User: What chemical problem does this site on the HTH tetR-type domain-containing protein from Pseudomonadota pose for a minibinder?

Target: MVYPSKTNRDTIISATLSLVEREGAEALTLRRLAAEIGVTANAIYRYFRSLEVLVAAAADAVAKRLHNFVESSMANWPPALPPDQRVRRLLMLHGEFTTNNPSLYRILFSASREAEAELPTPHWRGQLFLQSMNIIAPLVSPSDATLATTTFWSLMHGIWELRRAGVLKDKGQDAIDDYAFEALIRGVHR

Starting binder: MRELTPEERAIEVLRRAERALNDGDDDELAFLARQAKREDDPAGQSFLDAVEQFAGPERLARYLRR

The predicted pose of the binder on its target:
Amino acid sequence: MVYPSKTNRDTIISATLSLVEREGAEALTLRRLAAEIGVTANAIYRYFRSLEVLVAAAADAVAKRLHNFVESSMANWPPALPPDQRVRRLLMLHGEFTTNNPSLYRILFSASREAEAELPTPHWRGQLFLQSMNIIAPLVSPSDATLATTTFWSLMHGIWELRRAGVLKDKGQDAIDDYAFEALIRGVHR
Amino acid sequence: MRELTPEERAIEVLRRAERALNDGDDDELAFLARQAKREDDPAGQSFLDAVEQFAGPERLARYLRR
């Protein structure tokens, strides 16, 4: 095996996402990734002291993709779009991302708090959370903004898990999303 | 200059925090956290909870030390 003279943090993260996209998150090991890039596992270790830290960096890269997907759609939103319709579109965009990128979405929430502590800050998970919060906050009392945003993320994740497990497969895919949206809106308008 | 309602102030903090993250401006994020702590109102507490969620309790503690 020839040691490559040029590998770096971004190349390793990109290869990680590519491997996960092709073969699923369960395919990700340091050995498999090293083979994918054409380096030794030790070369990866120089940038990421553990697989857990690499997974945290990969999760952050997925958060960037989701953030940018939402941002590019928001650029086309009418200026007068009402706040509740902004939240509905946010929910639909997250649903579209998870449908089109199920293996990457699985990575997004895989990181431990300890592994995340090694990421540089600011980081894309924070930006993704604040993006959602800025869209949701006009709809709610200011004291509820974090809880409402957390509830939005919890609903999206729960729906994704049930859909992936096949529990929702033969129902209209929009019906549960619509019900979750209406439940969220009614709940924050106390 | 027109006074901002509490709701408008809370939204402004979120906009500034988002810009601070985009710019890598950790000092601004820390300033916003300290301001929220000093004001000690429910909107400020909501913002501090958000910072703890995305940055972690140790980093929030560092922001608040000054």
């Amino acid at each position: 095996m020839v040691y490559p003279s040029k590998t770096n943090r971004d190349t390793i993260i990109s290869a990680t996402l590519s491997l996960v996209e092709r073969e699923g998150a369960e395919a990700l090991t340091l050995r498999r990734l090293a083979a994918e890039i054409g380096v030794t596992a030790n070369a990866i270790y120089r940038y990421f002291r553990s697989l857990e830290v690499l997974v945290a960096a990969a999760a952050d890269a997925v958060a960037k993709r989701l953030h940018n997907f939402v941002e590019s759609s928001m650029a086309n939103w009418p200026p007068a779009l009402p706040p509740d319709q902004r939240v509905r579109r946010l929910l639909m965009l997250h649903g579209e991302f998870t449908t089109n990128n199920p293996s990457l979405y699985r990575i997004l929430f895989s990181a431990s708090r300890e592994a995340e502590a090694e990421l540089p800050t600011p980081h894309w998970r924070g930006q993704l959370f604040l993006q959602s919060m800025n869209i949701i906050a006009p709809l709610v009392s200011p004291s509820d903004a974090t809880l409402a945003t957390t509830t939005f993320w919890s609903l999206m994740h729960g729906i994704w898990e049930l859909r992936r497990a096949g529990v929702l497969k033969d129902k209209g895919q929009d019906a549960i999303d619509d019900y979750a949206f209406e439940a969220l809106i009614r709940g924050v308008h106390r | 200059m027109r006074e901002l309602t509490p709701e408008e102030r809370a939204i402004e903090v979120l906009r500034r925090a988002e810009r601070a993250l985009n710019d890598g401006d950790d000092d601004e994020l820390a300033f916003l956290a300290r301001q929220a702590k000093r004001e000690d109102d429910p909107a400020g507490q909501s913002f501090l909870d958000a910072v703890e969620q995305f940055a972690g309790p140790e980093r929030l503690a560092r922001y608040l030390r000054r």

Reply: The site is largely helical and mixes greasy side chains with polar ones. A binder must cover the former without burying the latter unpartnered. Every structure and outcome here is computed, not measured, with effects judged by comparing the scores of modelled interfaces. Each trial alters the template, the best design so far.

User: What happens in the first trial, with binder changes P42→S and E52→M?

Reply: The variant ranks far lower, so the template stays. In binder helix 3, P42 rests on target S143, while E52 only grazes target R113. The variant has no reliable placement, leaving no new contacts to explain the drop.

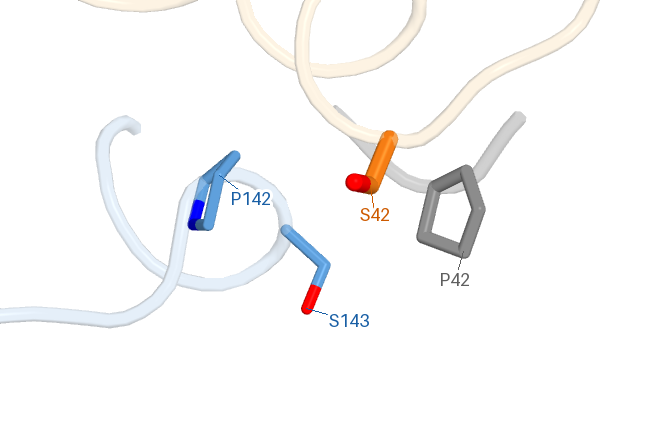
P42→S near target P142 and S143, with the old side chain gray, the new one orange and target residues blue. In every panel, a dashed line is a polar contact in that particular model; the discussion ignores those that don't recur across predictions.

User: And Q53→I, also in helix 3?

Reply: It ranks higher and becomes the template. Q53 hydrogen-bonds to target T150 and makes a backbone hydrogen bond with target R113. Isoleucine instead lies against target F129, suggesting that hydrocarbon suits this aromatic neighbor.

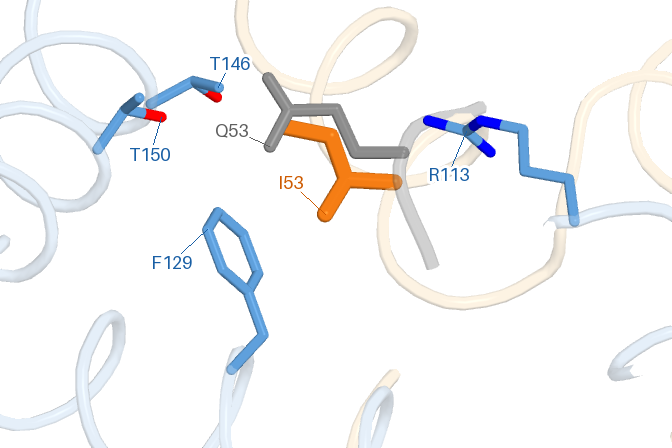
Q53→I with target R113, F129, T146 and T150.

User: What about E18→P in helix 1?

Reply: The calculation strongly disfavors it. E18 touches target L130 and hydrogen-bonds to target N134, though it sits near the like charge of target E71. Proline keeps L130 and adds a backbone hydrogen bond with target Q127, but loses the N134 bond and may distort the helix.

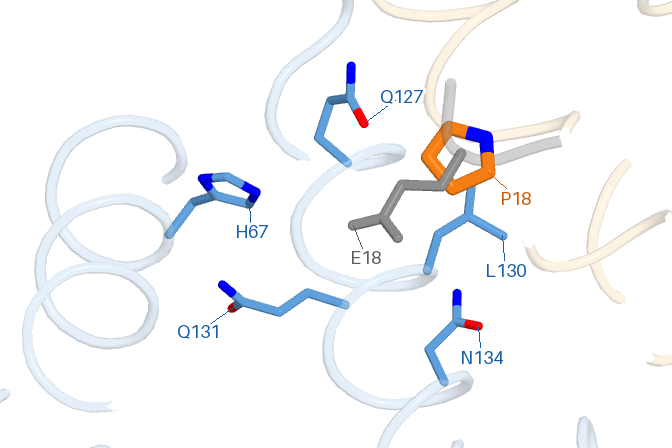
E18→P with target Q127, L130 and N134.

User: How do R15→K and I53→M fare together?

Reply: They are far inferior by the score. Binder R15 has a backbone hydrogen bond with target N134, which lysine scarcely reaches. Methionine still meets target F129 and makes a backbone hydrogen bond with target R113. Neither change can be blamed alone.

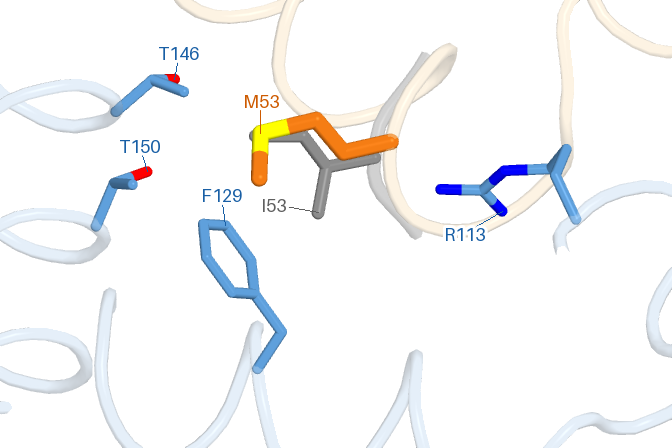
I53→M with target R113, F129, T146 and T150.

User: And E18→L?

Reply: It is predicted to be very damaging. Leucine removes the charge and contacts target L130 and M133, but cannot hydrogen-bond to target N134. Proline loses that bond too, so it probably matters.

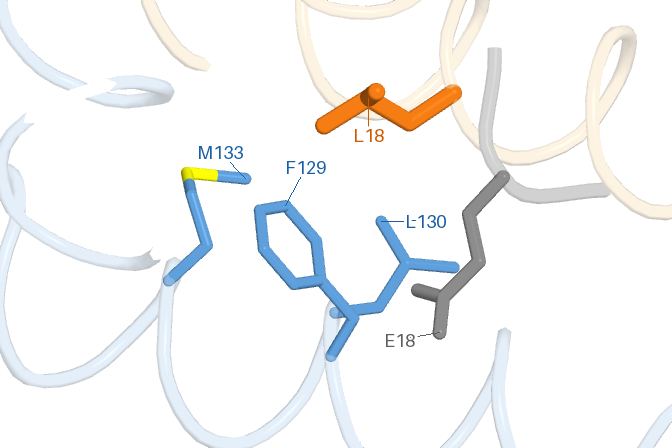
E18→L with target F129, L130 and M133, the old binder overlaid on the new pose.

User: What comes of A50→P with P57→V?

Reply: This pair ranks much lower. Binder A50 sits against target M133 and T146, and P57, in helix 4, against target R113. No dependable pose emerges. Proline might disrupt helix 3, but its effect is not isolated.

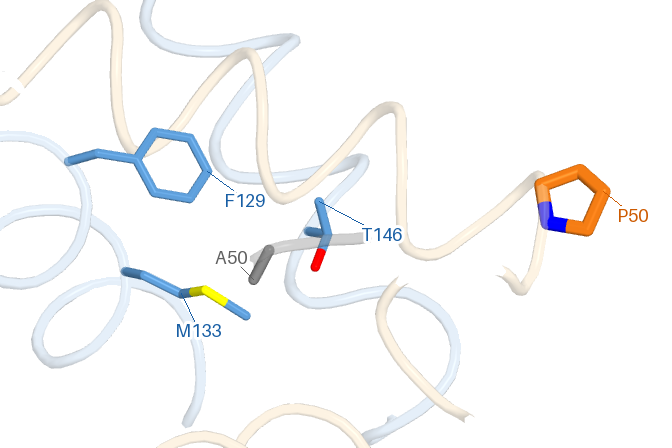
A50→P with target F129, M133 and T146, the variant overlaid on the template's pose.

User: And A10→F with N22→H, both in helix 1?

Reply: The calculation favors them, and both enter the template. Alanine touches only target P142, whereas phenylalanine also reaches target M133 and A145. Binder residue 22 skims target P122, W124 and Q127 before and after. The added nonpolar coverage is a plausible explanation, though the changes come together.

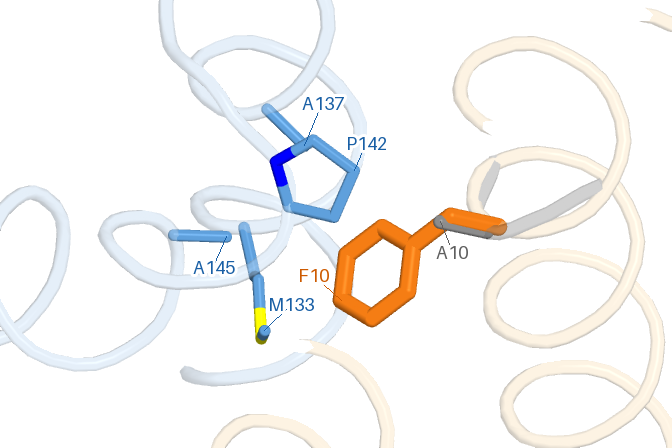
A10→F with target M133, A137, P142 and A145.

User: What do L14→Y and F54→I do?

Reply: They leave the design far inferior by the score. Tyrosine keeps target M133 and adds A145; isoleucine keeps target G126 and L130 and adds F129. However, binder E7, F10 and I11 each lose a contact, so the bulkier tyrosine may displace helix 1.

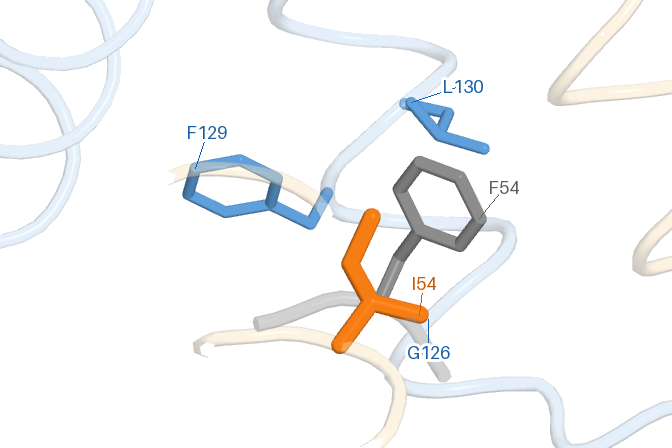
F54→I with target G126, F129 and L130.

User: How about E18→T with L21→H?

Reply: Together they are predicted to be advantageous, and both are kept. Threonine preserves glutamate's contacts with target Q127, L130 and N134 without the charge near target E71. Histidine, like leucine, covers target G126 and L130, but also meets H123 and hydrogen-bonds to Q127. Binder H22 settles against target P122 and Q127. Either change could supply the gain.

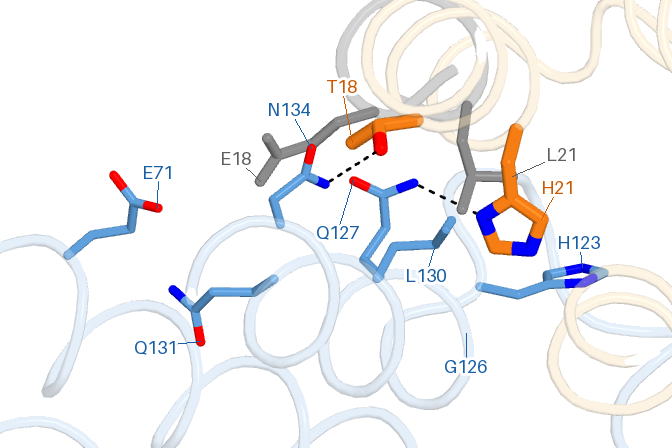
L21→H and E18→T with target E71, H123, Q127, L130 and N134.

User: And P42→V with F54→Q?

Reply: The result ranks far below the template. Valine makes firmer contact with target S143 than proline now does. Glutamine retains target G126 and L130 but loses F129, which the binder's phenylalanine now touches. A polar amide may suit that greasy patch poorly.

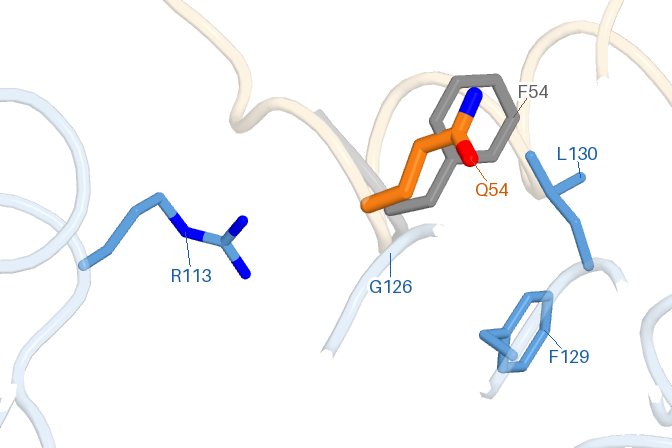
F54→Q with target R113, G126, F129 and L130.

User: What is the effect of P6→A and H22→R?

Reply: The ranking hardly moves, and the template stays. Binder residue 6 only brushes target P142 either way. Arginine keeps target Q127 but gives up histidine's contacts with P122 and W124, which therefore seem dispensable.

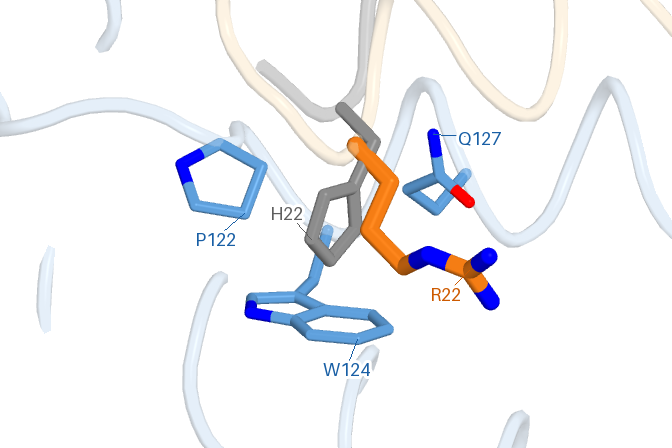
H22→R with target P122, W124 and Q127.

User: And F10→Y with G56→D?

Reply: They are heavily disfavored by the calculation. Tyrosine keeps target P142 and A145 but trades M133 for A137. Binder loop residue 56 goes from grazing target R113 to grazing H123. Either an unpartnered hydroxyl or the loss of glycine's flexibility could be responsible.

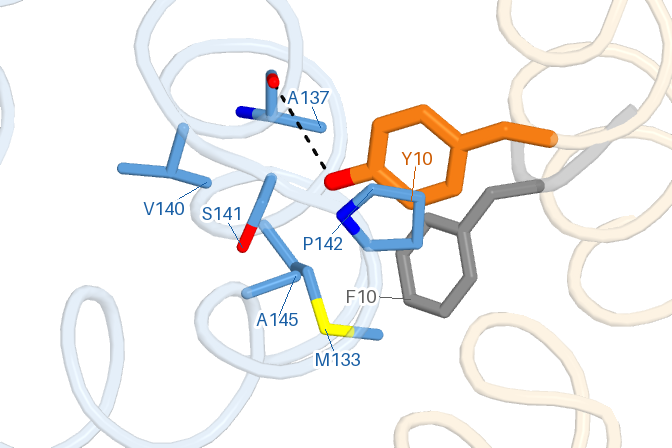
F10→Y with target M133, A137, P142 and A145.

User: What about D49→E and E58→D?

Reply: Both are predicted to be tolerated, with about the same rank, and neither is kept. Either acid at binder position 49 leans on target T146, and position 58 has no lasting target contact.

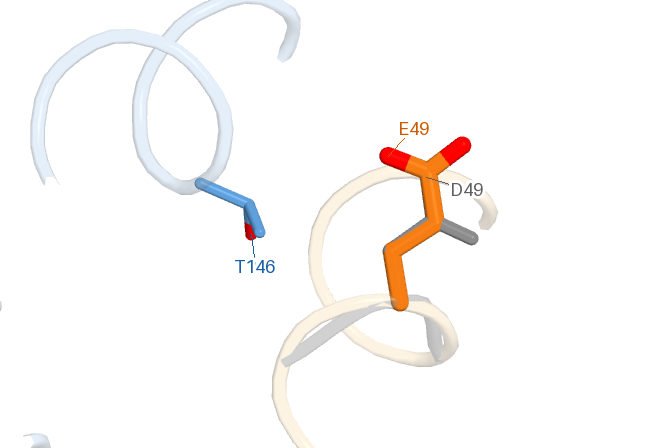
D49→E with target T146.

User: And I11→L?

Reply: It ranks level with the template, which keeps isoleucine. Both isomers cover target A137 and P138, so branching seems unimportant here.

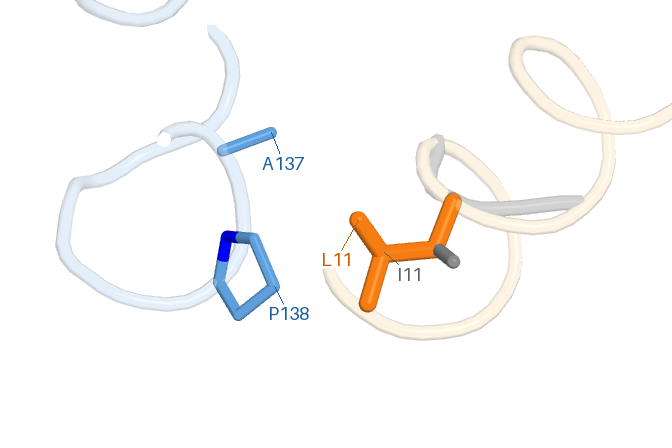
I11→L with target A137 and P138.

User: How do I53→F and F54→D turn out?

Reply: The prediction is severe damage. F53 retains isoleucine's contacts with target F129 and R113, adding a backbone hydrogen bond with R125. D54 holds only target G126, losing F129 and L130, and binder T18 and H22 also shed contacts. A charge beside that nonpolar patch is the likelier culprit.

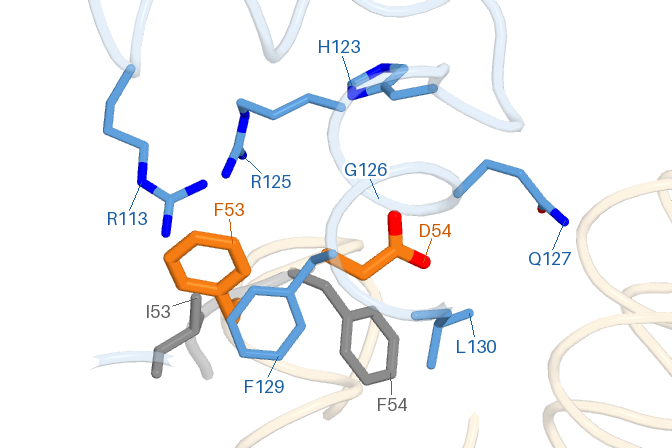
I53→F and F54→D with target R113, R125, G126, F129 and L130.

User: And E7→K with A50→S?

Reply: The calculation shows no real preference, so the template stands. Lysine leaves target P142 for P138, hydrogen-bonding to the backbone of P138 and V140. Serine keeps target M133 and adds T146, while binder I11 loses target A137. Gains and losses may cancel.

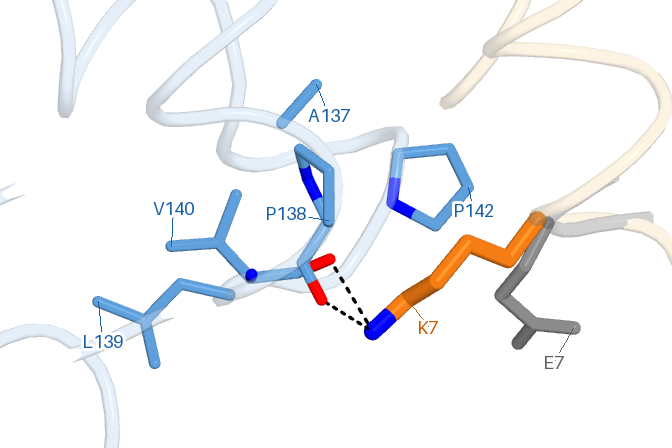
E7→K with target A137, P138, V140 and P142.

User: Which design is best overall?

Reply: The template carrying A10→F, E18→T, L21→H, N22→H and Q53→I ranks far higher than the start, with a confidently predicted interface.

Final binder: MRELTPEERFIEVLRRATRAHHDGDDDELAFLARQAKREDDPAGQSFLDAVEIFAGPERLARYLRR

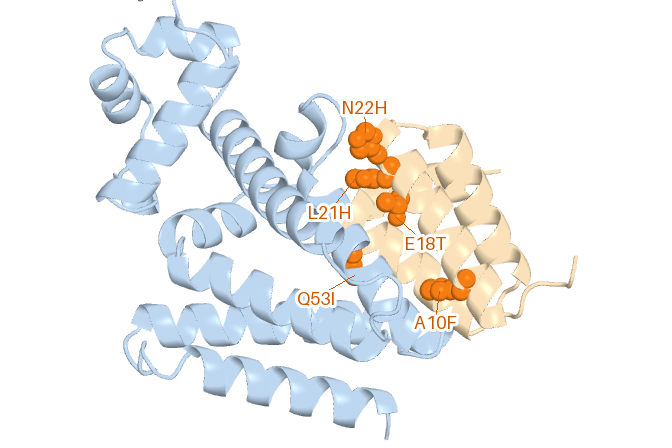
The final complex, target pale blue and binder pale orange, with side chains that differ from the start as orange spheres.

User: What does this target want from a binder?

Reply: The predictions favor nonpolar coverage flanked by hydrogen bonds. In binder helix 1, F10 and L14 cover target M133, and isoleucine or leucine at 11 covers A137 and P138. Position 18 appears to need a hydrogen-bonding partner for target N134, such as threonine, with H21 engaging target Q127 nearby.

In binder helix 3, the favored design sets I53 and F54 against the patch around target F129 and L130, keeps position 50 small, and hydrogen-bonds S46 to target T146, although S46 is never varied.

The predictions argue against proline or leucine at binder position 18. They also caution against proline at 50, tyrosine at 10 or 14, methionine at 53 and replacing F54, though each of these appears only alongside another change.